The binder covers a mostly helical surface of a DUF1844 domain-containing protein from Actinomycetota, where nonpolar side chains lie among acidic and amide groups. A 69-residue minibinder, it rests its first helix along this surface and adds contacts from its third. Structures and effects on binding are all computed, judged from a model of the interface rather than measured.

Target sequence: MSLWTPDGERPVPPKQSTTQPSSSPTAAQAAPQSASVRGQGGAAIEVTPELAEALATAGIDVATLSPEQIAEATQMLAEMGRVRQEMLAVPASEIVANHLMGIYELGAIHLGENPPNFAEATIAIEALRAVLDRLSGKFADAEPVLRQALTQLQQVFVELKEQVEARPGSPADESDDPDA

Starting binder: GKIEEIFRLFIKFRFLIFKRLIQGPNPEEDEEIEKIYKKLVKLIEEYGGYYAKKELKYVNFLYNYYVKN

Predicted complex (target, then binder):
Amino acid sequence: MSLWTPDGERPVPPKQSTTQPSSSPTAAQAAPQSASVRGQGGAAIEVTPELAEALATAGIDVATLSPEQIAEATQMLAEMGRVRQEMLAVPASEIVANHLMGIYELGAIHLGENPPNFAEATIAIEALRAVLDRLSGKFADAEPVLRQALTQLQQVFVELKEQVEARPGSPADESDDPDA
Amino acid sequence: GKIEEIFRLFIKFRFLIFKRLIQGPNPEEDEEIEKIYKKLVKLIEEYGGYYAKKELKYVNFLYNYYVKN
């Protein structure tokens, strides 16, 4: 459900970066000399087991990297660690609430089409409702806004359905009401 | 904390923007969008974290595309 954006990215990127972001470490793919693994070169950056494991997971033998590439990979791993720590410092409910706003936006976009796409909007509305029902009370200060968003989608859906059904010759077999 | 405030303002900002999309502009809500936008930019710049700065690109896109366009 790509939102209409000038960049053509998939749905507006959320704040998450704990899983490998789509920015692949191209710098980690360079295949220079492995001088940094010669042992104690004084200026060589220590290759930690964590760095070696991360590189091995990407299919990169650390022995093939130059000291400059090892330094760059070390900095990238540290940056990923900082992002992870920032996310761990935020309650999961806040992060989930932000993802639920993406689902709300999906529903709004489909209802804003001409003609409205009721079938696709139903998917978003039902997903948002299901999460809010299961996690009722878990969103603290965000919960009122999330509930307003769900209610608004449900109201707009019904209003648009009534407008379509009031037109002469409208199809009578439109999709079900999403708040059932 | 500051990051939780950023998330809450971002949620409200996104709600108002997309409500505007499907129900049309409202002068009082447009004023609130402006206030929230300015506060979000300020808080994200003060916080300075990688995660919050990544969200700033989306905040600017939403504002410029849906409010100012």

Replacements always name binder residues, and the partners they touch belong to the target.

The first mutant is F10Y/I22R. F10 grazes target N98, while I22 packs against A108, Q152 and V156. Compared with the starting design, it is predicted to bind far worse. The binder adopts a different pose, with Y10 hydrogen-bonded to E105 and R22 forming a salt bridge to E159. A long, charged arginine probably suits the largely nonpolar site of I22 poorly.

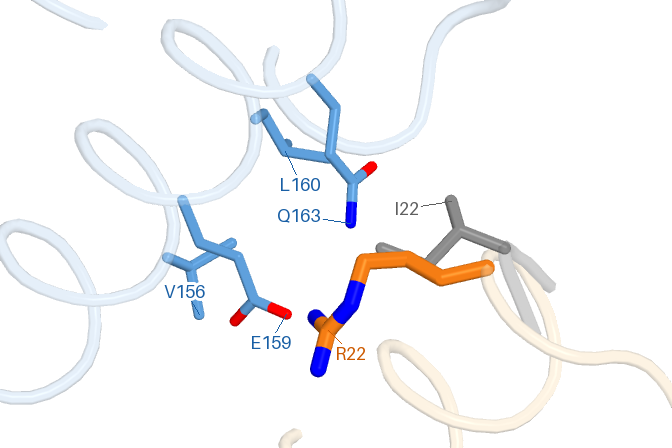
I22R near target V156, E159 and L160, with the old binder overlaid on the new pose (old side chain gray, new orange, target blue). Dashes in these pictures mark polar contacts in a single prediction; some don't hold up in repeat predictions, and the text doesn't count them.

In E4S/Y51D, the original E4 touches target P91, and Y51 packs on M87 while its backbone hydrogen-bonds to E86. With this pair in place, the target is predicted to be engaged less well. S4 bonds to E94, but D51 only brushes S2 and W4, and binder Y50 and Y58 lose contacts. Trading a ring for a carboxylate near acidic E86 may unsettle the third helix.

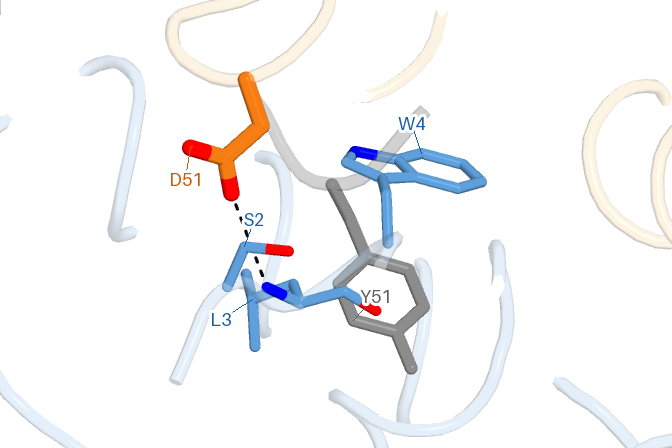
Y51D near target S2, L3 and W4, with the old binder overlaid on the new pose.

K57S/Y65Q changes two third-helix residues without steady target contacts. Its predicted affinity is similar to that of the starting design, which is retained. Neither new residue settles against the target, plausibly why the change matters little despite a shifted pose.

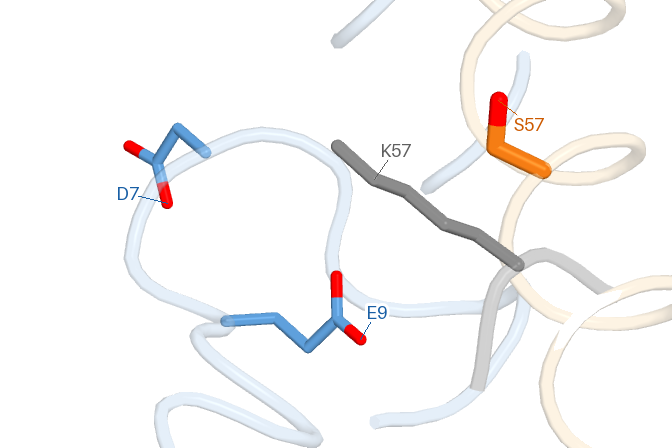
K57S with target D7 and E9.

I3L/R8L replaces I3, which packs on target V90, and R8, which packs on D141. The model rates it a better binder, and it becomes the best design so far. The new L3 only skims V90, while L8 covers D141 and A142, and binder K12 reaches V145. Extra nonpolar packing may help, although the two replacements cannot be credited separately.

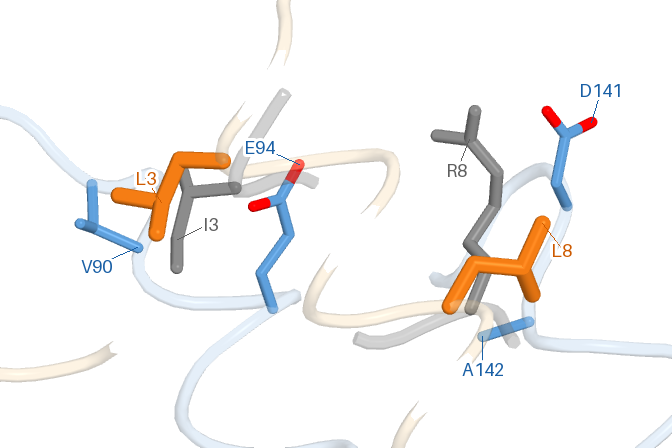
I3L and R8L with target V90, E94, D141 and A142.

Next is F15K/E55F. F15 lies among target Y104, V145, Q148, A149 and Q152, whereas E55 scarcely touches N98. This mutant is expected to engage the target far less well than the best design so far. No reliable pose emerges, so new contacts cannot be assigned. Putting a charge where a ring was closely packed is a likely cause.

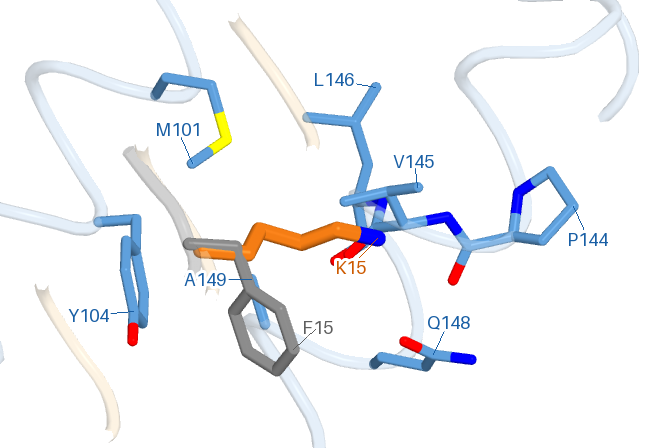
F15K overlaid on the earlier pose, near target Y104, V145, Q148 and A149.

In F18K/L21W, the original F18 spans target Y104, E105, A108 and I109, and L21 also meets I109. Predicted affinity is much lower. K18 forms a salt bridge with E105 but gives up A108 and I109, while W21 touches A108. The new ion pair apparently cannot make up for the disturbed nonpolar packing.

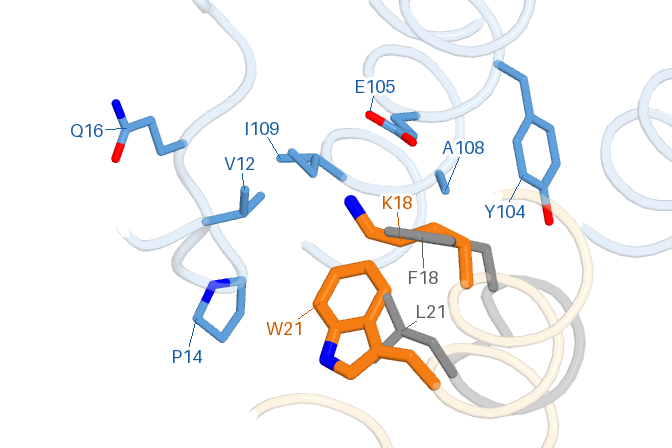
F18K and L21W with target Y104, E105, A108 and I109.

E4G/F15Y removes a carboxylate close to target E94 and adds a hydroxyl to the ring packed between Y104 and V145. It scores far worse in the model. In a different pose, G4 grazes E86, and Y15 lies on M101, A142 and V145, bonding to the backbone of D141. The original site may not accommodate the hydroxyl, though glycine could also weaken the helix.

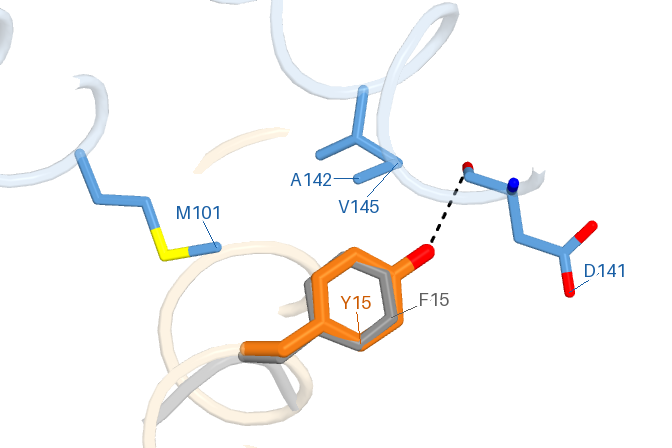
F15Y near target M101, D141, A142 and V145, with the old binder overlaid on the new pose.

F15Y/Y50E pairs the same tyrosine with a replacement of Y50, which packs on target V83 and bonds through its backbone to E86. Modelled engagement is again far poorer, and no dependable pose is found. A glutamate could repel E86, but the recurring losses suggest that position 15 prefers phenylalanine, even though it is never changed alone.

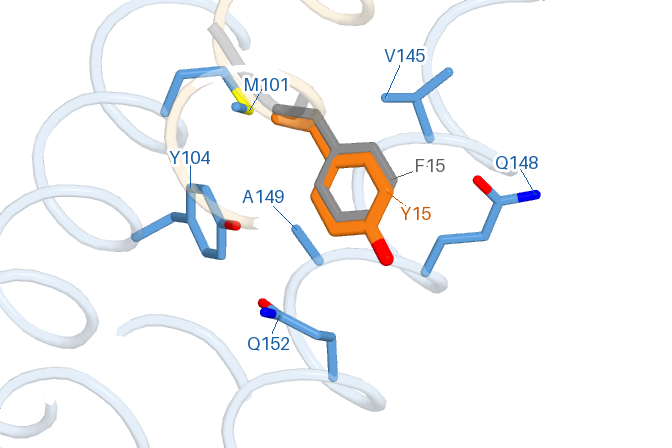
F15Y overlaid on the earlier pose, near target Y104, V145, A149 and Q152.

L3V/L21T shortens two binder leucines: L3, in light contact with target V90, and L21, packed on I109. The predicted affinity is lower. V3 moves to V83 and E86, and T21 has no steady partner. Both new residues branch at the beta carbon, which helices tend to disfavor, and threonine may be too short to reach I109.

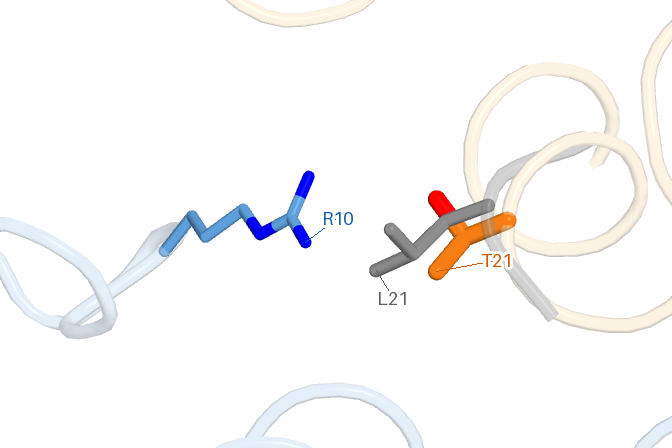
L21T near target R10, with the old binder overlaid on the new pose.

L3F/E55F puts rings at two positions that only brush target V90 and N98, respectively. Against the best design so far, it is computed to be far worse. F3 packs on V83, E86 and M87 in a different pose, while F55 finds no steady contact. The ring at position 3 may compete for the patch used by binder Y50 and Y51.

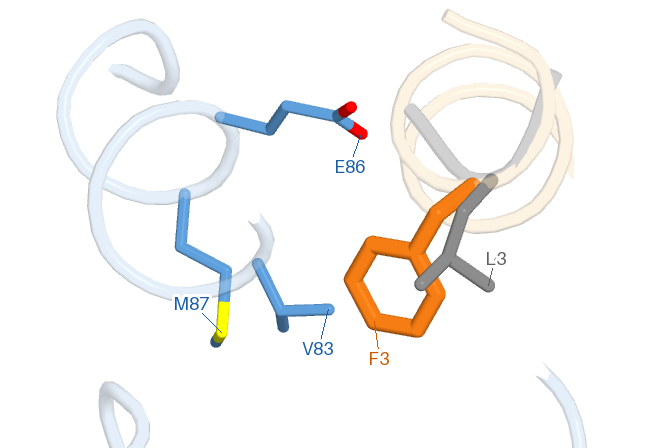
L3F near target V83, E86 and M87, with the old binder overlaid on the new pose.

In K54W/Y58I, the original K54 rests on target E9, and Y58 both packs against and hydrogen-bonds to E105. With these replacements, the target is predicted to be held far less well. Neither new residue keeps a steady contact. Both are nonpolar, so the third helix probably loses its fit to these acidic partners.

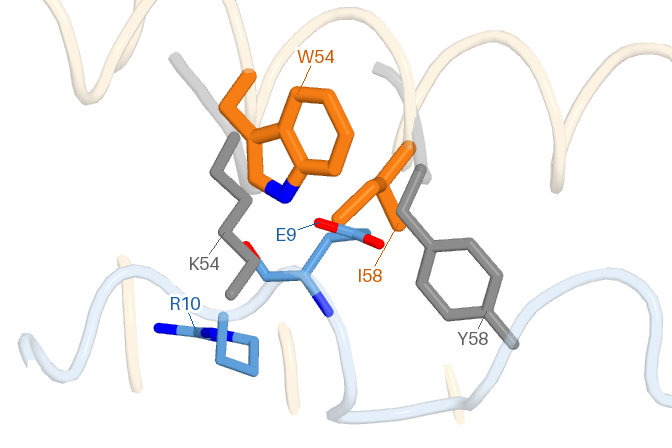
K54W and Y58I near target E9 and R10, with the old binder overlaid on the new pose.

L8R/E55L restores arginine where L8 covers target D141 and A142, and replaces the glutamate grazing N98. Its computed affinity is lower. The pose changes, with R8 bonding to the backbone of A89 and L55 lacking a steady partner. This fits a preference for leucine at position 8, though losing E55 may contribute.

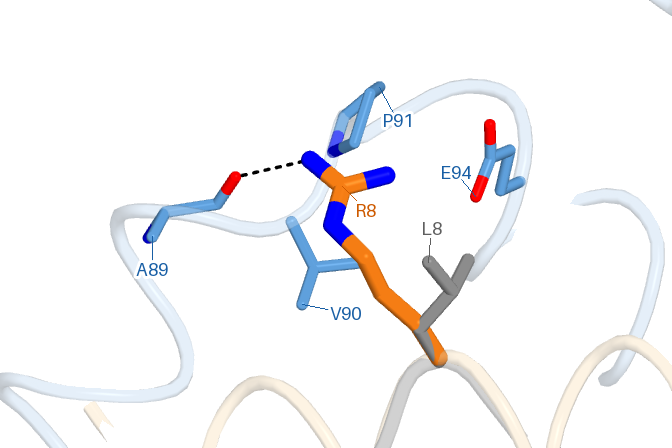
L8R near target A89, V90, P91 and E94, with the old binder overlaid on the new pose.

I11F/R14Y alters the middle of the first helix. I11 packs on target A97, M101 and V145, while R14 hydrogen-bonds to N98, lies on M101 and forms a salt bridge with E105. The prediction is far worse, with no trustworthy pose. Phenylalanine may crowd the isoleucine's site, and tyrosine cannot supply the arginine's charge.

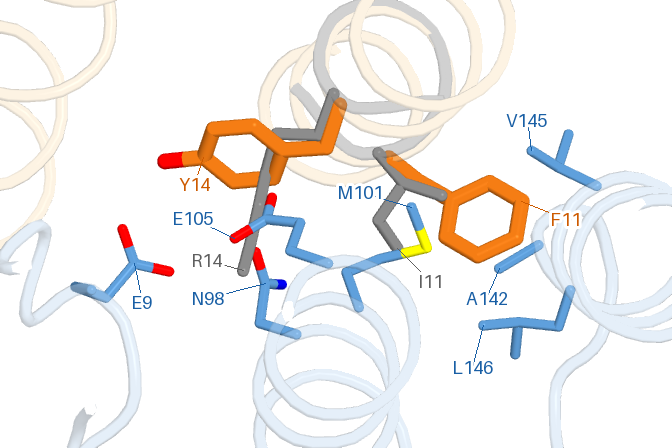
I11F and R14Y overlaid on the earlier pose, near target N98, M101, E105 and V145.

F10Y/I22L replaces F10, now packed on target N98, and I22, which meets A108, Q152 and V156. The target is predicted to be engaged better, making this the best design so far. Y10 stays on N98, and L22 keeps A108 and V156 while exchanging Q152 for L111. Since F10Y also appears in the first mutant, the contrast suggests that position 22 favors a nonpolar side chain over arginine, although the backgrounds differ.

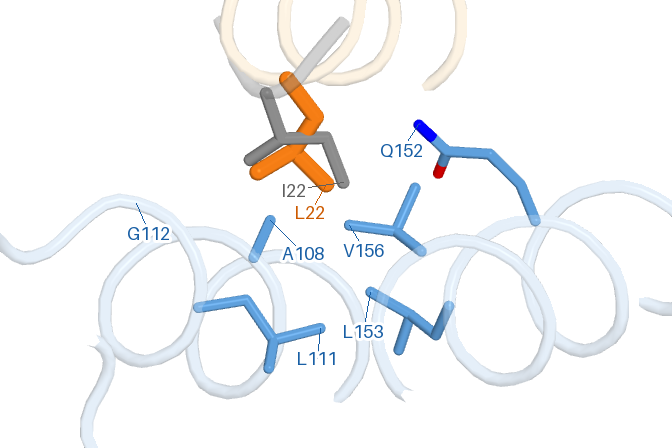
I22L with target A108, L111, Q152 and V156.

G1D/K57E introduces acids at two binder positions without steady target contacts. Predicted affinity is higher than for the best design so far, and both replacements are kept. Neither acid gains a steady partner, though binder F7 now reaches A97 and N98 and leaves V90. The contacts do not clearly explain the gain.

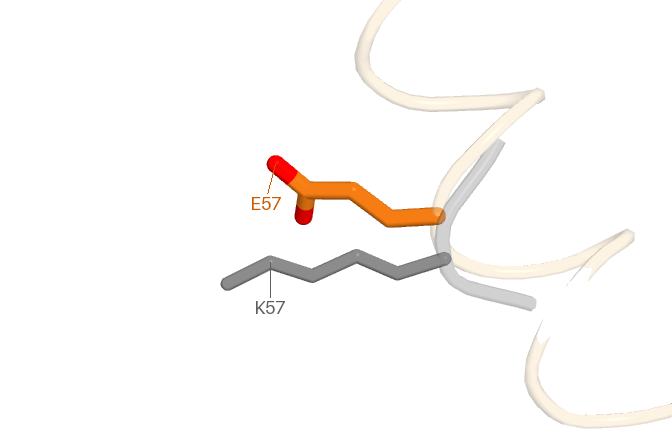
K57E, with no target residue close enough to be drawn.

The best design overall carries G1D/I3L/R8L/F10Y/I22L/K57E. It has a confidently modelled interface and is predicted to bind far better than the starting design.

Final binder: DKLEEIFLLYIKFRFLIFKRLLQGPNPEEDEEIEKIYKKLVKLIEEYGGYYAKKELEYVNFLYNYYVKN

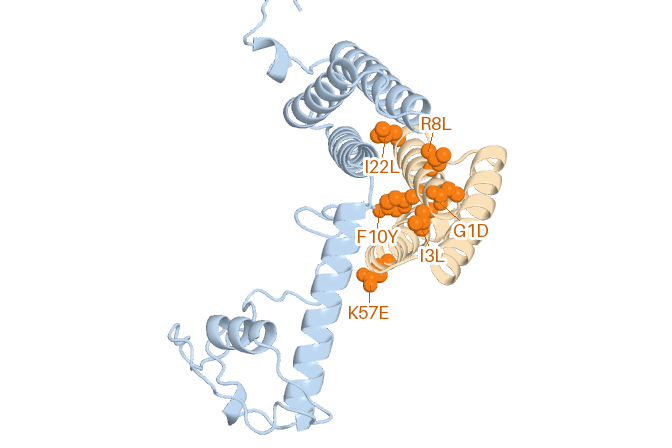
The final complex, with the target pale blue, the binder pale orange and the changed side chains as orange spheres.

For this target, the predictions favor a nonpolar stripe along the binder's first helix: F7 against target A97 and N98, L8 on A142, I11 between M101 and V145, F15 between Y104 and A149, F18 over A108 and I109, and L22 against L111 and V156. Beside the stripe, binder R14 supplies a positive charge and Y58 a hydroxyl for target E105, while Y10 and E55 meet N98. The rings of binder Y50 and Y51 cover the patch around target V83, E86 and M87.

Because replacements come in pairs, the preferences at single positions remain inferences. The predictions argue against charges at binder positions 15, 18 and 22, tyrosine at 15, rings at 11 and 14 together, and acids at 50 or 51. Nonpolar substitutes at 54, 55 and 58 also appear only in poorer mutants. A new salt bridge or added bulk seems to offer little when it displaces the packing that seats the first helix.